The target was a U-box domain-containing protein from the alga Emiliania huxleyi. Its binding site was a patch of loops and neighbouring helices, where hydrophobic side chains sat among threonines and exposed backbone groups. The binder was a nanobody, numbered here sequentially rather than by an antibody scheme.

Target sequence: MPARSRAQLEVPRDERRAAEAQGPSSAAEAPAPREEEPPADFICPITTELMSDPVMAADGHSYERSAIERWLATKSTSPMTGEALVHSFLAPNHTLRRMIREWEEANAR

Starting nanobody: QVQLVESGGGLVQAEGSLRLSCLVSGDDFSNGNVGWYRQAPGKQREFVARILGDFLITYADSVRGRFTISKDNSKKTLYLQMGSLQPEDTAVYYCRLFRYTFYWGQGTQVTVSS

The two are predicted to dock like this:
């Protein structure tokens, strides 16, 4: 809700300066934070950090490999739903990895 | 629609204690990755603590051993028990939920005086 469209909840977003540049004037759709904040699809649900080696679990969600491996060492459930996973195989998500690396390079100094 | 409301901030003397609360309305609080961040004047916002699945807890090194994160799923409330407070802990403390996207509270001010 941080776009100020509804309340004063336009406080800082995740990390950096994502929320500072508010000012879209038009219409109903306040623009998303437009700065350095990574897209949520690039964020590991376990670490809440940008993924570097995304892998897809049996629940169809992608996670940082090291984080989901650690989770699966002691759990057999989805970190997203809490429901049992039908298997523990992790498939590399090459497309997501490329998109994340491209986003990082665009944000590098 | 998810909303986060922090409370419990205030002025406290060094070495004191304070307990922050964050009431989460809306979607599934129990399965979310919930945590606390803080921003001191003139500094970037920094991670403090987070909890996933009622058991996977992570602390920033600067608060480990002094702060304790916990939650009560029945009350949809996240807590931060802060002990041994120092002036360097002075900041606005924010509650955050990650569940498909990020949701932030408005923040609550904590001021630690010497």
């Amino acid at each position: 809700m941080p776009a100020r469209s509804r309340a004063q909840l336009e406080v800082p977003r995740d990390e950096r300066r994502a929320a500072e540049a508010q000012g879209p004037s038009s219409a109903a759709e306040a623009p998303a934070p437009r700065e350095e904040e990574p897209p949520a699809d690039f964020i590991c649900p376990i670490t809440t950090e940008l993924m570097s080696d995304p892998v897809m679990a049996a629940d169809g969600h992608s996670y940082e490999r090291s984080a989901i491996e650690r989770w699966l060492a002691t759990k057999s459930t989805s970190p997203m739903t809490g429901e049992a996973l039908v298997h523990s195989f992790l498939a590399p998500n090459h497309t997501l990895r490329r998109m994340i690396r491209e986003w990082e390079e665009a944000n590098a100094r | 629609q998810v909303q986060l409301v922090e409370s419990g901030g205030g002025l406290v003397q060094a070495e004191g204690s304070l307990r922050l609360s964050c009431l989460v309305s809306g979607d599934d609080f129990s399965n979310g990755n919930v945590g606390w961040y803080r921003q001191a004047p003139g500094k970037q916002r920094e991670f403090v603590a987070r909890i996933l699945g009622d058991f996977l807890i992570t602390y920033a090194d600067s608060v480990r051993g002094r702060f304790t994160i916990s939650k009560d799923n029945s009350k949809k409330t996240l807590y931060l028990q802060m002990g041994s407070l120092q002036p360097e802990d002075t900041a606005v403390y924010y509650c955050r939920l990650f569940r498909y996207t990020f949701y932030w509270g408005q923040g609550t001010q904590v001021t630690v005086s010497s």

All the structures and binding effects that follow were computed, and none was measured.

At the start, the nanobody's N33 and R50 hydrogen-bonded to the backbone of the target loop spanning I43 to T48. CDR2 lay against the target's helical W71, while CDR3 reached the target's I43, P45, T48 and M80. Each round mutated the running best and was compared with it.

Round 1 tried R99→Y in CDR3, which was predicted to boost binding. Arginine had hydrogen-bonded to the backbone of the target's M80. Tyrosine kept that bond and also lay against the methionine, probably a good partner for an aromatic ring. The pose shifted, bringing the binder's Y100 against the target's H61, and this became the running best.

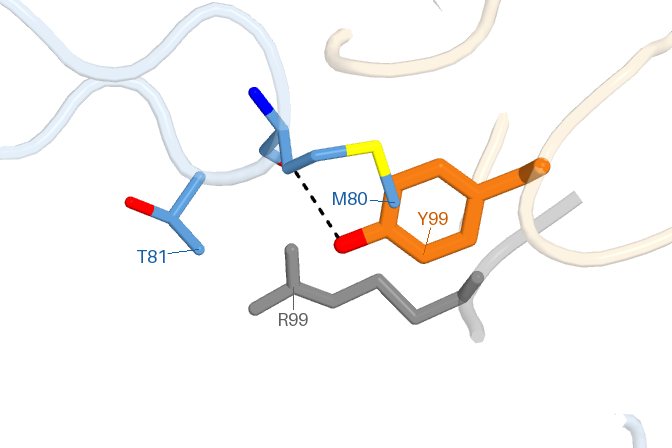
R99→Y beside target M80 and T81, with the old side chain in gray, the new one in orange and target residues in blue. Each close-up shows one of several predicted models, with close polar atoms joined by dashes; the text counts only contacts that most of the models share.

In round 2, L56→F in CDR2 was predicted to be tolerated, leaving binding about the same. Leucine had touched the target's W71, and phenylalanine reached I46 and R70 as well. The broader contact brought no clear benefit, so leucine stayed.

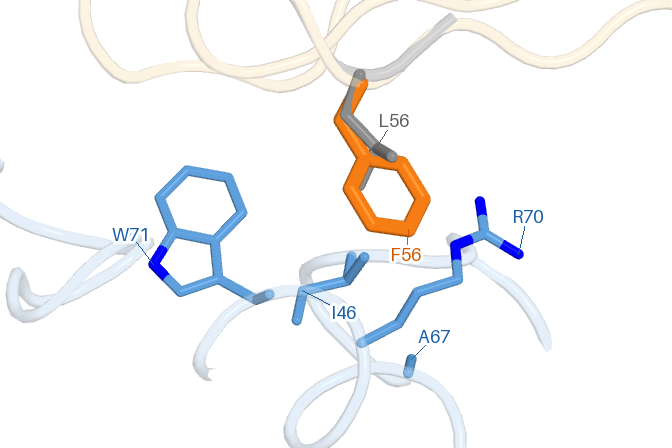
L56→F near target I46, A67, R70 and W71, with the old binder laid onto the new pose.

Round 3 tested L56→K, and it was predicted to be very damaging. The variant could not be placed reliably on the target. Lysine may have been a poor substitute because it brought a positive charge to a greasy spot by the target's W71, close to the positive R70.

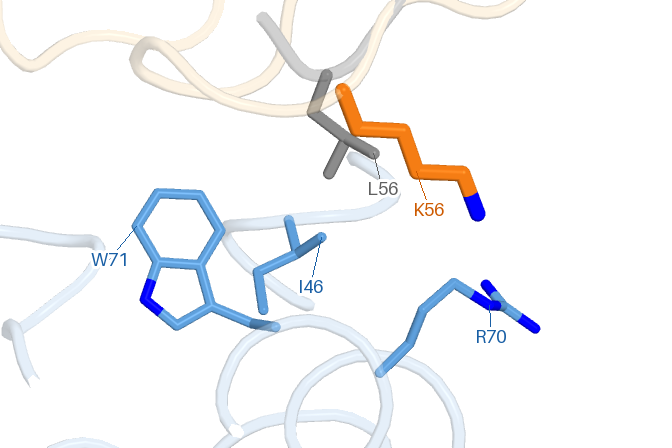
L56→K overlaid on the earlier pose, near target I46, R70 and W71.

Round 4 combined N31→H in CDR1, L52→F in CDR2 and R96→E in CDR3, a set predicted to be advantageous. Asparagine 31 had touched the target's T81, while histidine also met M80 and hydrogen-bonded to the T81 backbone. Phenylalanine 52 kept leucine's contacts with the target's I46 and W71 and added P79. Glutamate 96 gave up arginine's hydrogen bond to the target's T48, which the binder's R50 now engaged. The binder's L56 also moved from the target's W71 to R70. All three mutations were carried forward, though this round could not divide the credit.

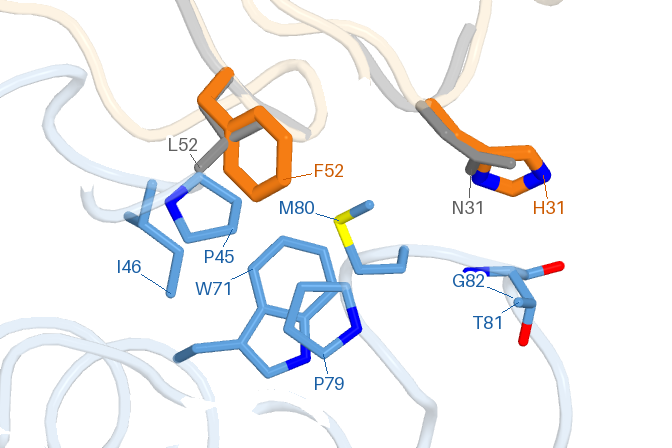
L52→F and N31→H near target I46, W71, P79, M80 and T81, with the old binder laid onto the new pose.

R50→T in CDR2, tried in round 5, was predicted to diminish binding sharply. Arginine had rested against the target's T48 and hydrogen-bonded to it. Threonine was probably too short to do the same, and no dependable binding arrangement emerged.

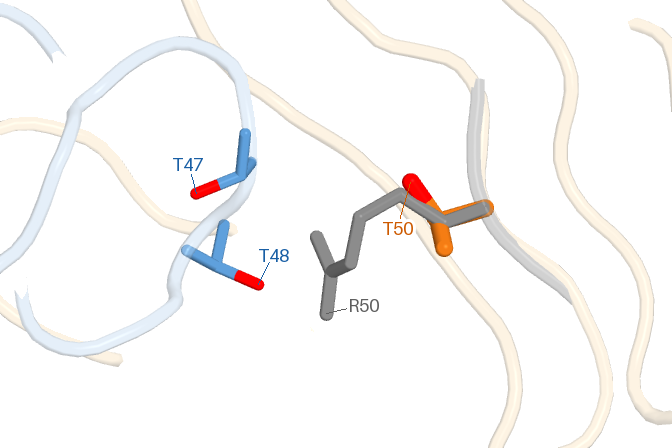
R50→T overlaid on the earlier pose, beside target T47 and T48.

Round 6 made the reversal Y99→R, which was predicted to diminish binding. The hydrogen bond to the target's M80 backbone survived, but the packing against that residue went. Together with round 1, this suggested that the ring's contact with methionine was what tyrosine contributed.

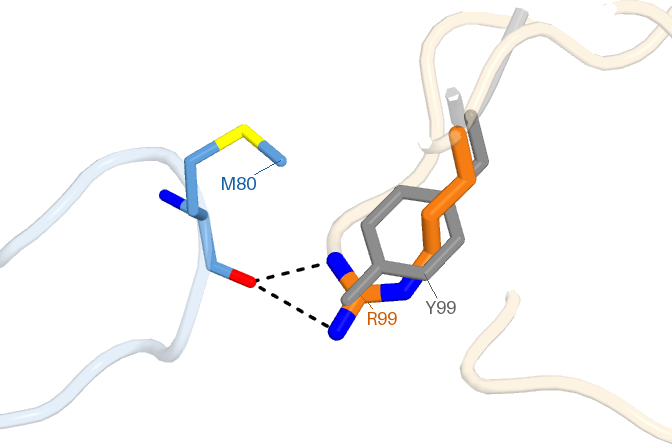
Y99→R beside target M80.

In round 7, N33→K in CDR1 was predicted to be severely damaging. Asparagine had hydrogen-bonded to the backbone of the target's P45 and I46 while touching T48. With lysine, the complex had no convincing placement. A long, charged side chain probably could not stand in for a compact amide so close to the loop.

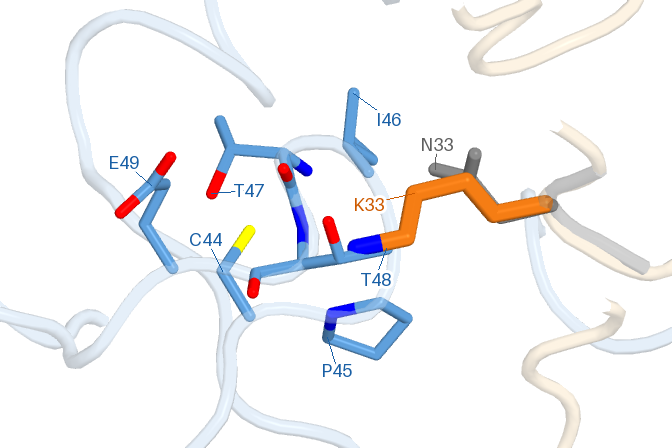
N33→K overlaid on the earlier pose, along the target stretch from C44 to E49.

Round 8 brought N33→Y together with F55→V in CDR2 and F102→A in CDR3, and was predicted to diminish binding greatly. The mutations removed the amide that bonded to the target's backbone, a ring against its W71 and K75, and another against its I43 and T48. The pose became uncertain, and any of these losses could have been responsible.

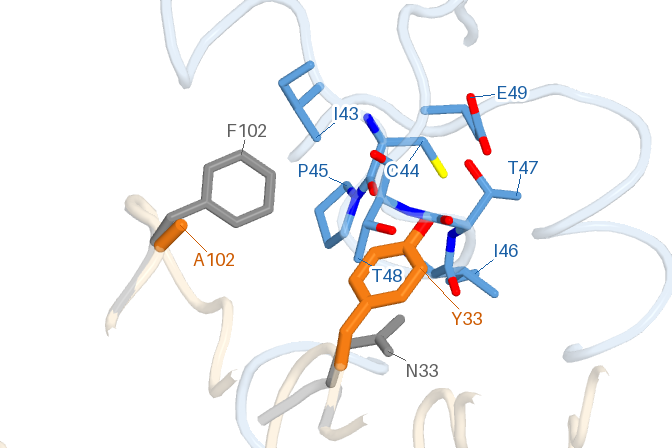
N33→Y and F102→A overlaid on the earlier pose, along the target stretch from I43 to E49.

For round 9, the mutations were R50→L, F52→I and, in CDR3, T101→L. They were predicted to be highly damaging, and the model settled on no trustworthy complex. Leucine 50 could not reproduce arginine's hydrogen bond to the target's T48, and isoleucine 52 offered less surface to the target's I46, W71 and P79. Threonine 101 had only grazed the target's A40. The individual effects could not be separated.

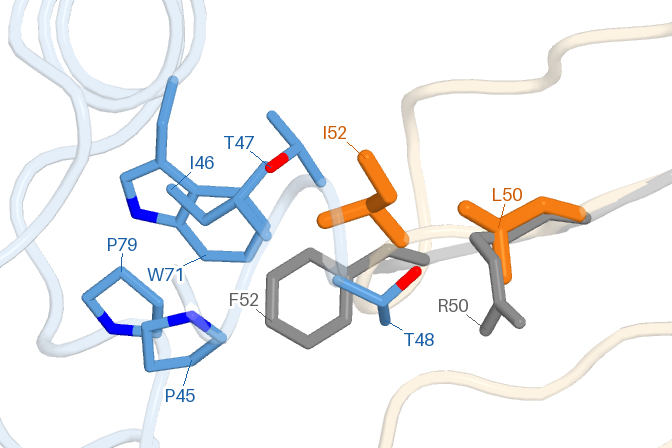
F52→I and R50→L overlaid on the earlier pose, near target I46, T48, W71 and P79.

Round 10 tried Y100→W in CDR3, which was predicted to diminish binding. Both rings lay against the target's H61 and M80, so the contacts did not explain the drop. The pose shifted, perhaps to accommodate the bulkier tryptophan.

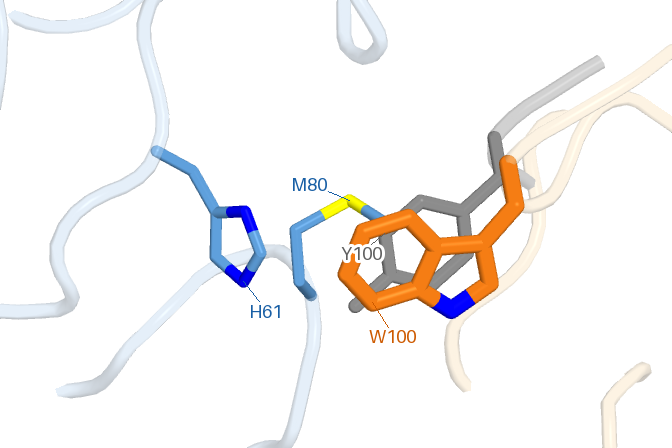
Y100→W beside target H61 and M80.

E96→D, in round 11, was predicted to be very damaging. Neither acid made steady contact with the target, yet the pose moved. The binder's H31 lost its contact with the target's M80 and its bond to the T81 backbone, and the binder's N33 slipped off the target's T48. Shortening the side chain by one carbon seemed to act indirectly, possibly through how the binder's loops were held.

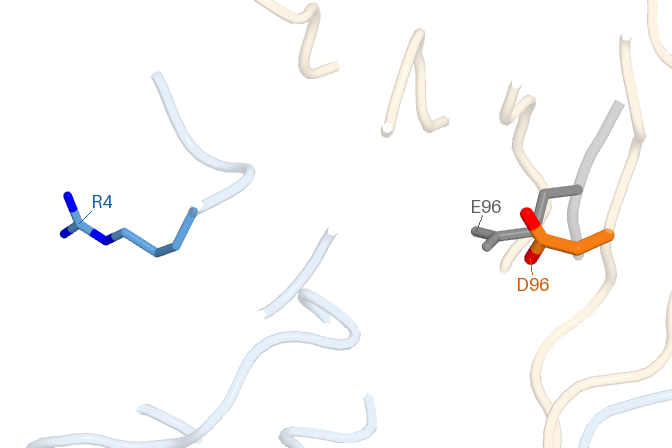
E96→D, shown with target R4.

Round 12 joined L56→I with F98→W and F102→L in CDR3, a combination predicted to diminish binding steeply. Isoleucine 56 still touched the target's R70, and tryptophan 98 kept the target's I43, P45 and T48. Residue 102, however, left the target's I43 and T48 for R17, and the binder's R50 lost its hold on T48. A disturbed fit around that loop was a plausible cause, though no one mutation could be blamed.

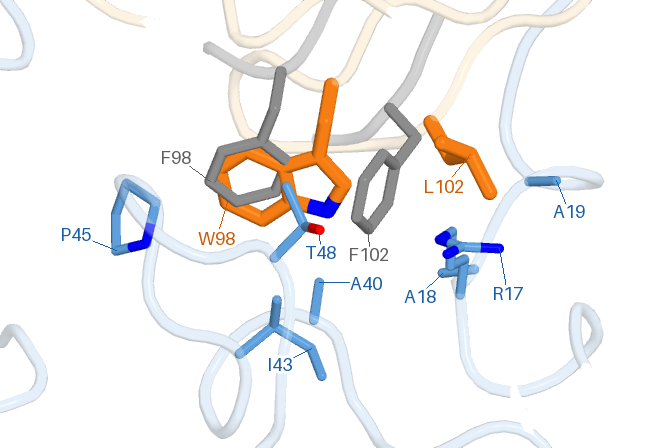
F98→W and F102→L near target R17, A40, I43, P45 and T48.

Round 13 reversed one earlier mutation with F52→L, and this was predicted to be damaging. Leucine kept the target's I46 and W71 but no longer reached P79. The binder's H31 and L56 also lost the target's M80 and R70, respectively. This isolated a benefit of phenylalanine, which probably came from bridging the target's helix and loops.

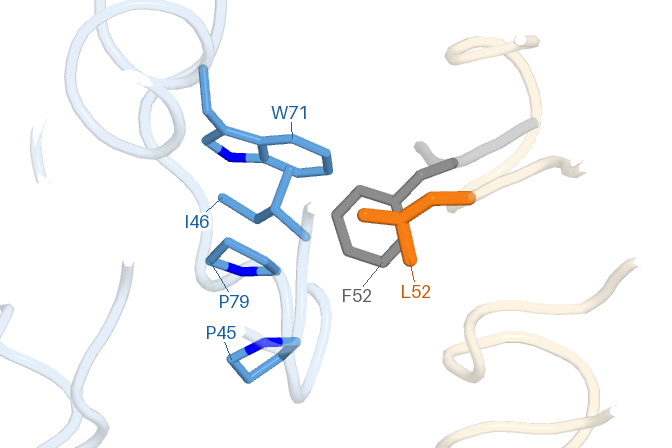
F52→L beside target P45, I46, W71 and P79.

Round 14 returned to L56→F, which was predicted to boost binding. Where leucine had touched only the target's R70, the ring met I46, A67, R70 and W71. In the shifted pose, the binder's D54 formed a salt bridge with the target's K75, its F55 met the target's R70, and its Y100 hydrogen-bonded to the target's H61, although its F102 left the target's T48. This became the running best. The same mutation had been neutral in round 2, so its value apparently depended on the changes made in round 4.

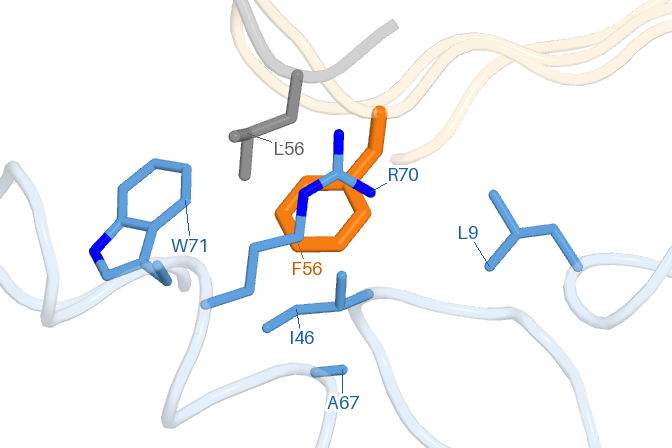
L56→F beside target I46, A67, R70 and W71.

In round 15, E96→D on this new background was predicted to diminish binding heavily. Glutamate had only brushed the target's R16, and aspartate had no steady partner. The binder's F102 traded the target's I43 for T48, while the binder's H31 lost the target's M80 and its Y99 lost the backbone bond there. Once more, the effect looked indirect.

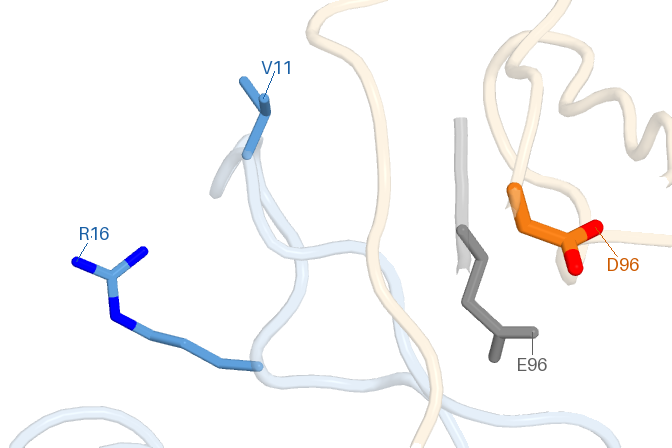
E96→D, shown with target V11 and R16.

Round 16 retested F52→L, and it was predicted to be strongly damaging, a larger setback than before. Contact with the target's P79 vanished again. The binder's F102 regained the target's T48, but the binder's H31, F55 and Y100 lost their respective links to the target's M80 and R70 and the hydrogen bond to H61. The ring at 52 seemed to support a pose on which other contacts relied.

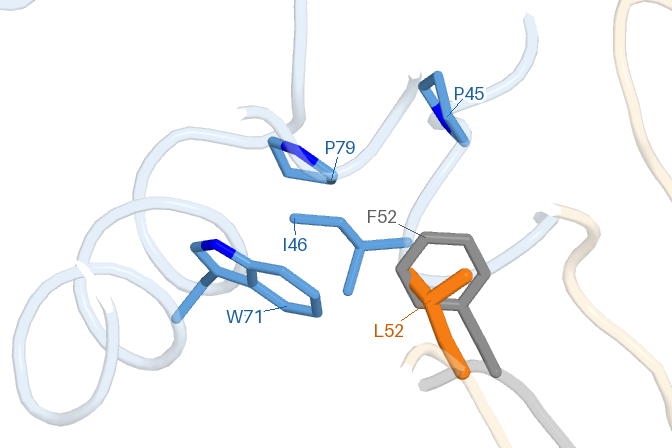
F52→L among target P45, I46, W71 and P79.

Round 17 grouped Y59→V in CDR2 with F98→I and Y99→K, and was predicted to diminish binding drastically. Tyrosine 59 had no steady target contact, but F98 had covered the target's A40, I43, P45 and T48, and Y99 had rested on its M80. The variant found no reliable position. Losing those CDR3 rings was a likely cause, though the mutations were confounded.

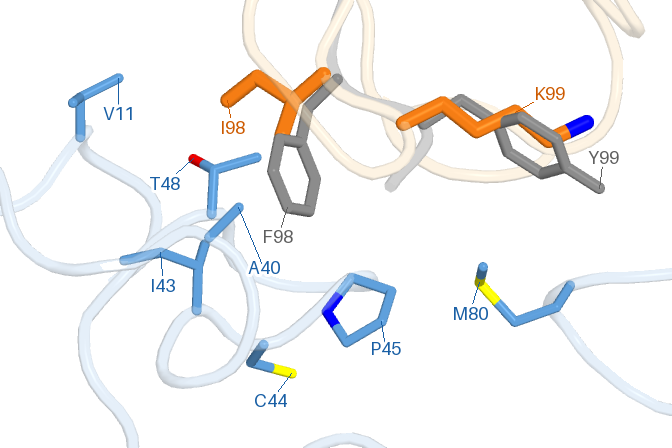
F98→I and Y99→K overlaid on the earlier pose, near target A40, I43, P45, T48 and M80.

Round 18 tried F98→M alone, which was predicted to be very damaging. Methionine kept the target's I43 and T48 but lost A40 and P45 as the pose shifted. A flexible chain, though hydrophobic, apparently could not cover this patch as a flat ring did.

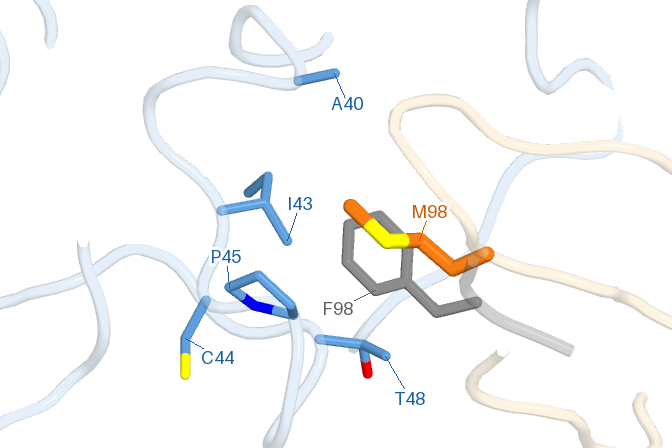
F98→M beside target A40, I43, P45 and T48.

The best design overall came from round 14. It carried N31→H, L52→F, L56→F, R96→E and R99→Y, had a confidently modelled interface, and was predicted to bind far better than the starting nanobody.

Final nanobody: QVQLVESGGGLVQAEGSLRLSCLVSGDDFSHGNVGWYRQAPGKQREFVARIFGDFFITYADSVRGRFTISKDNSKKTLYLQMGSLQPEDTAVYYCELFYYTFYWGQGTQVTVSS

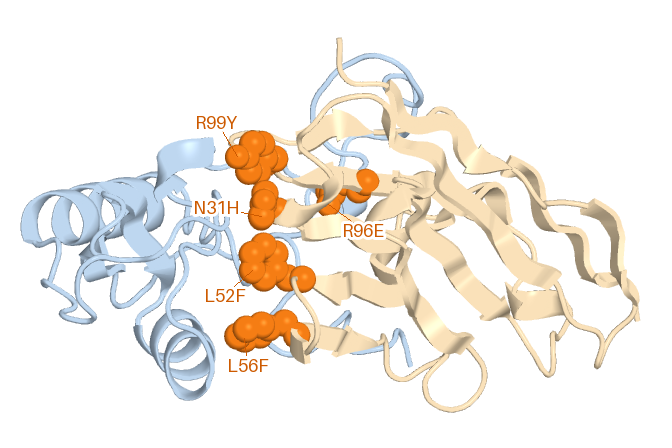
The whole final complex, with the target in pale blue, the binder in pale orange and the side chains that differ from the start as orange spheres.

For this target, the predictions favored aromatic rings arranged around a few precise polar contacts. On the binder, phenylalanine suited position 52, spanning the target's I46, W71 and P79, and position 98, covering its I43 and P45. Phenylalanine at 56 helped against the target's helix once the other mutations were in place. Tyrosines at binder positions 99 and 100 suited the target's M80 and H61. The polar anchors were the binder's compact N33 on the target's P45 and I46 backbone and its long R50 on the target's T48. The binder's H31, D54, F55 and F102 completed the interface, though none was tested alone.

The predictions argued against lysine at binder positions 33 or 56, a short side chain at 50, replacing the rings at 52, 98 or 99 with non-aromatic chains, and enlarging 100 to tryptophan. They also strongly favored glutamate over aspartate at 96, even though that residue hardly met the target.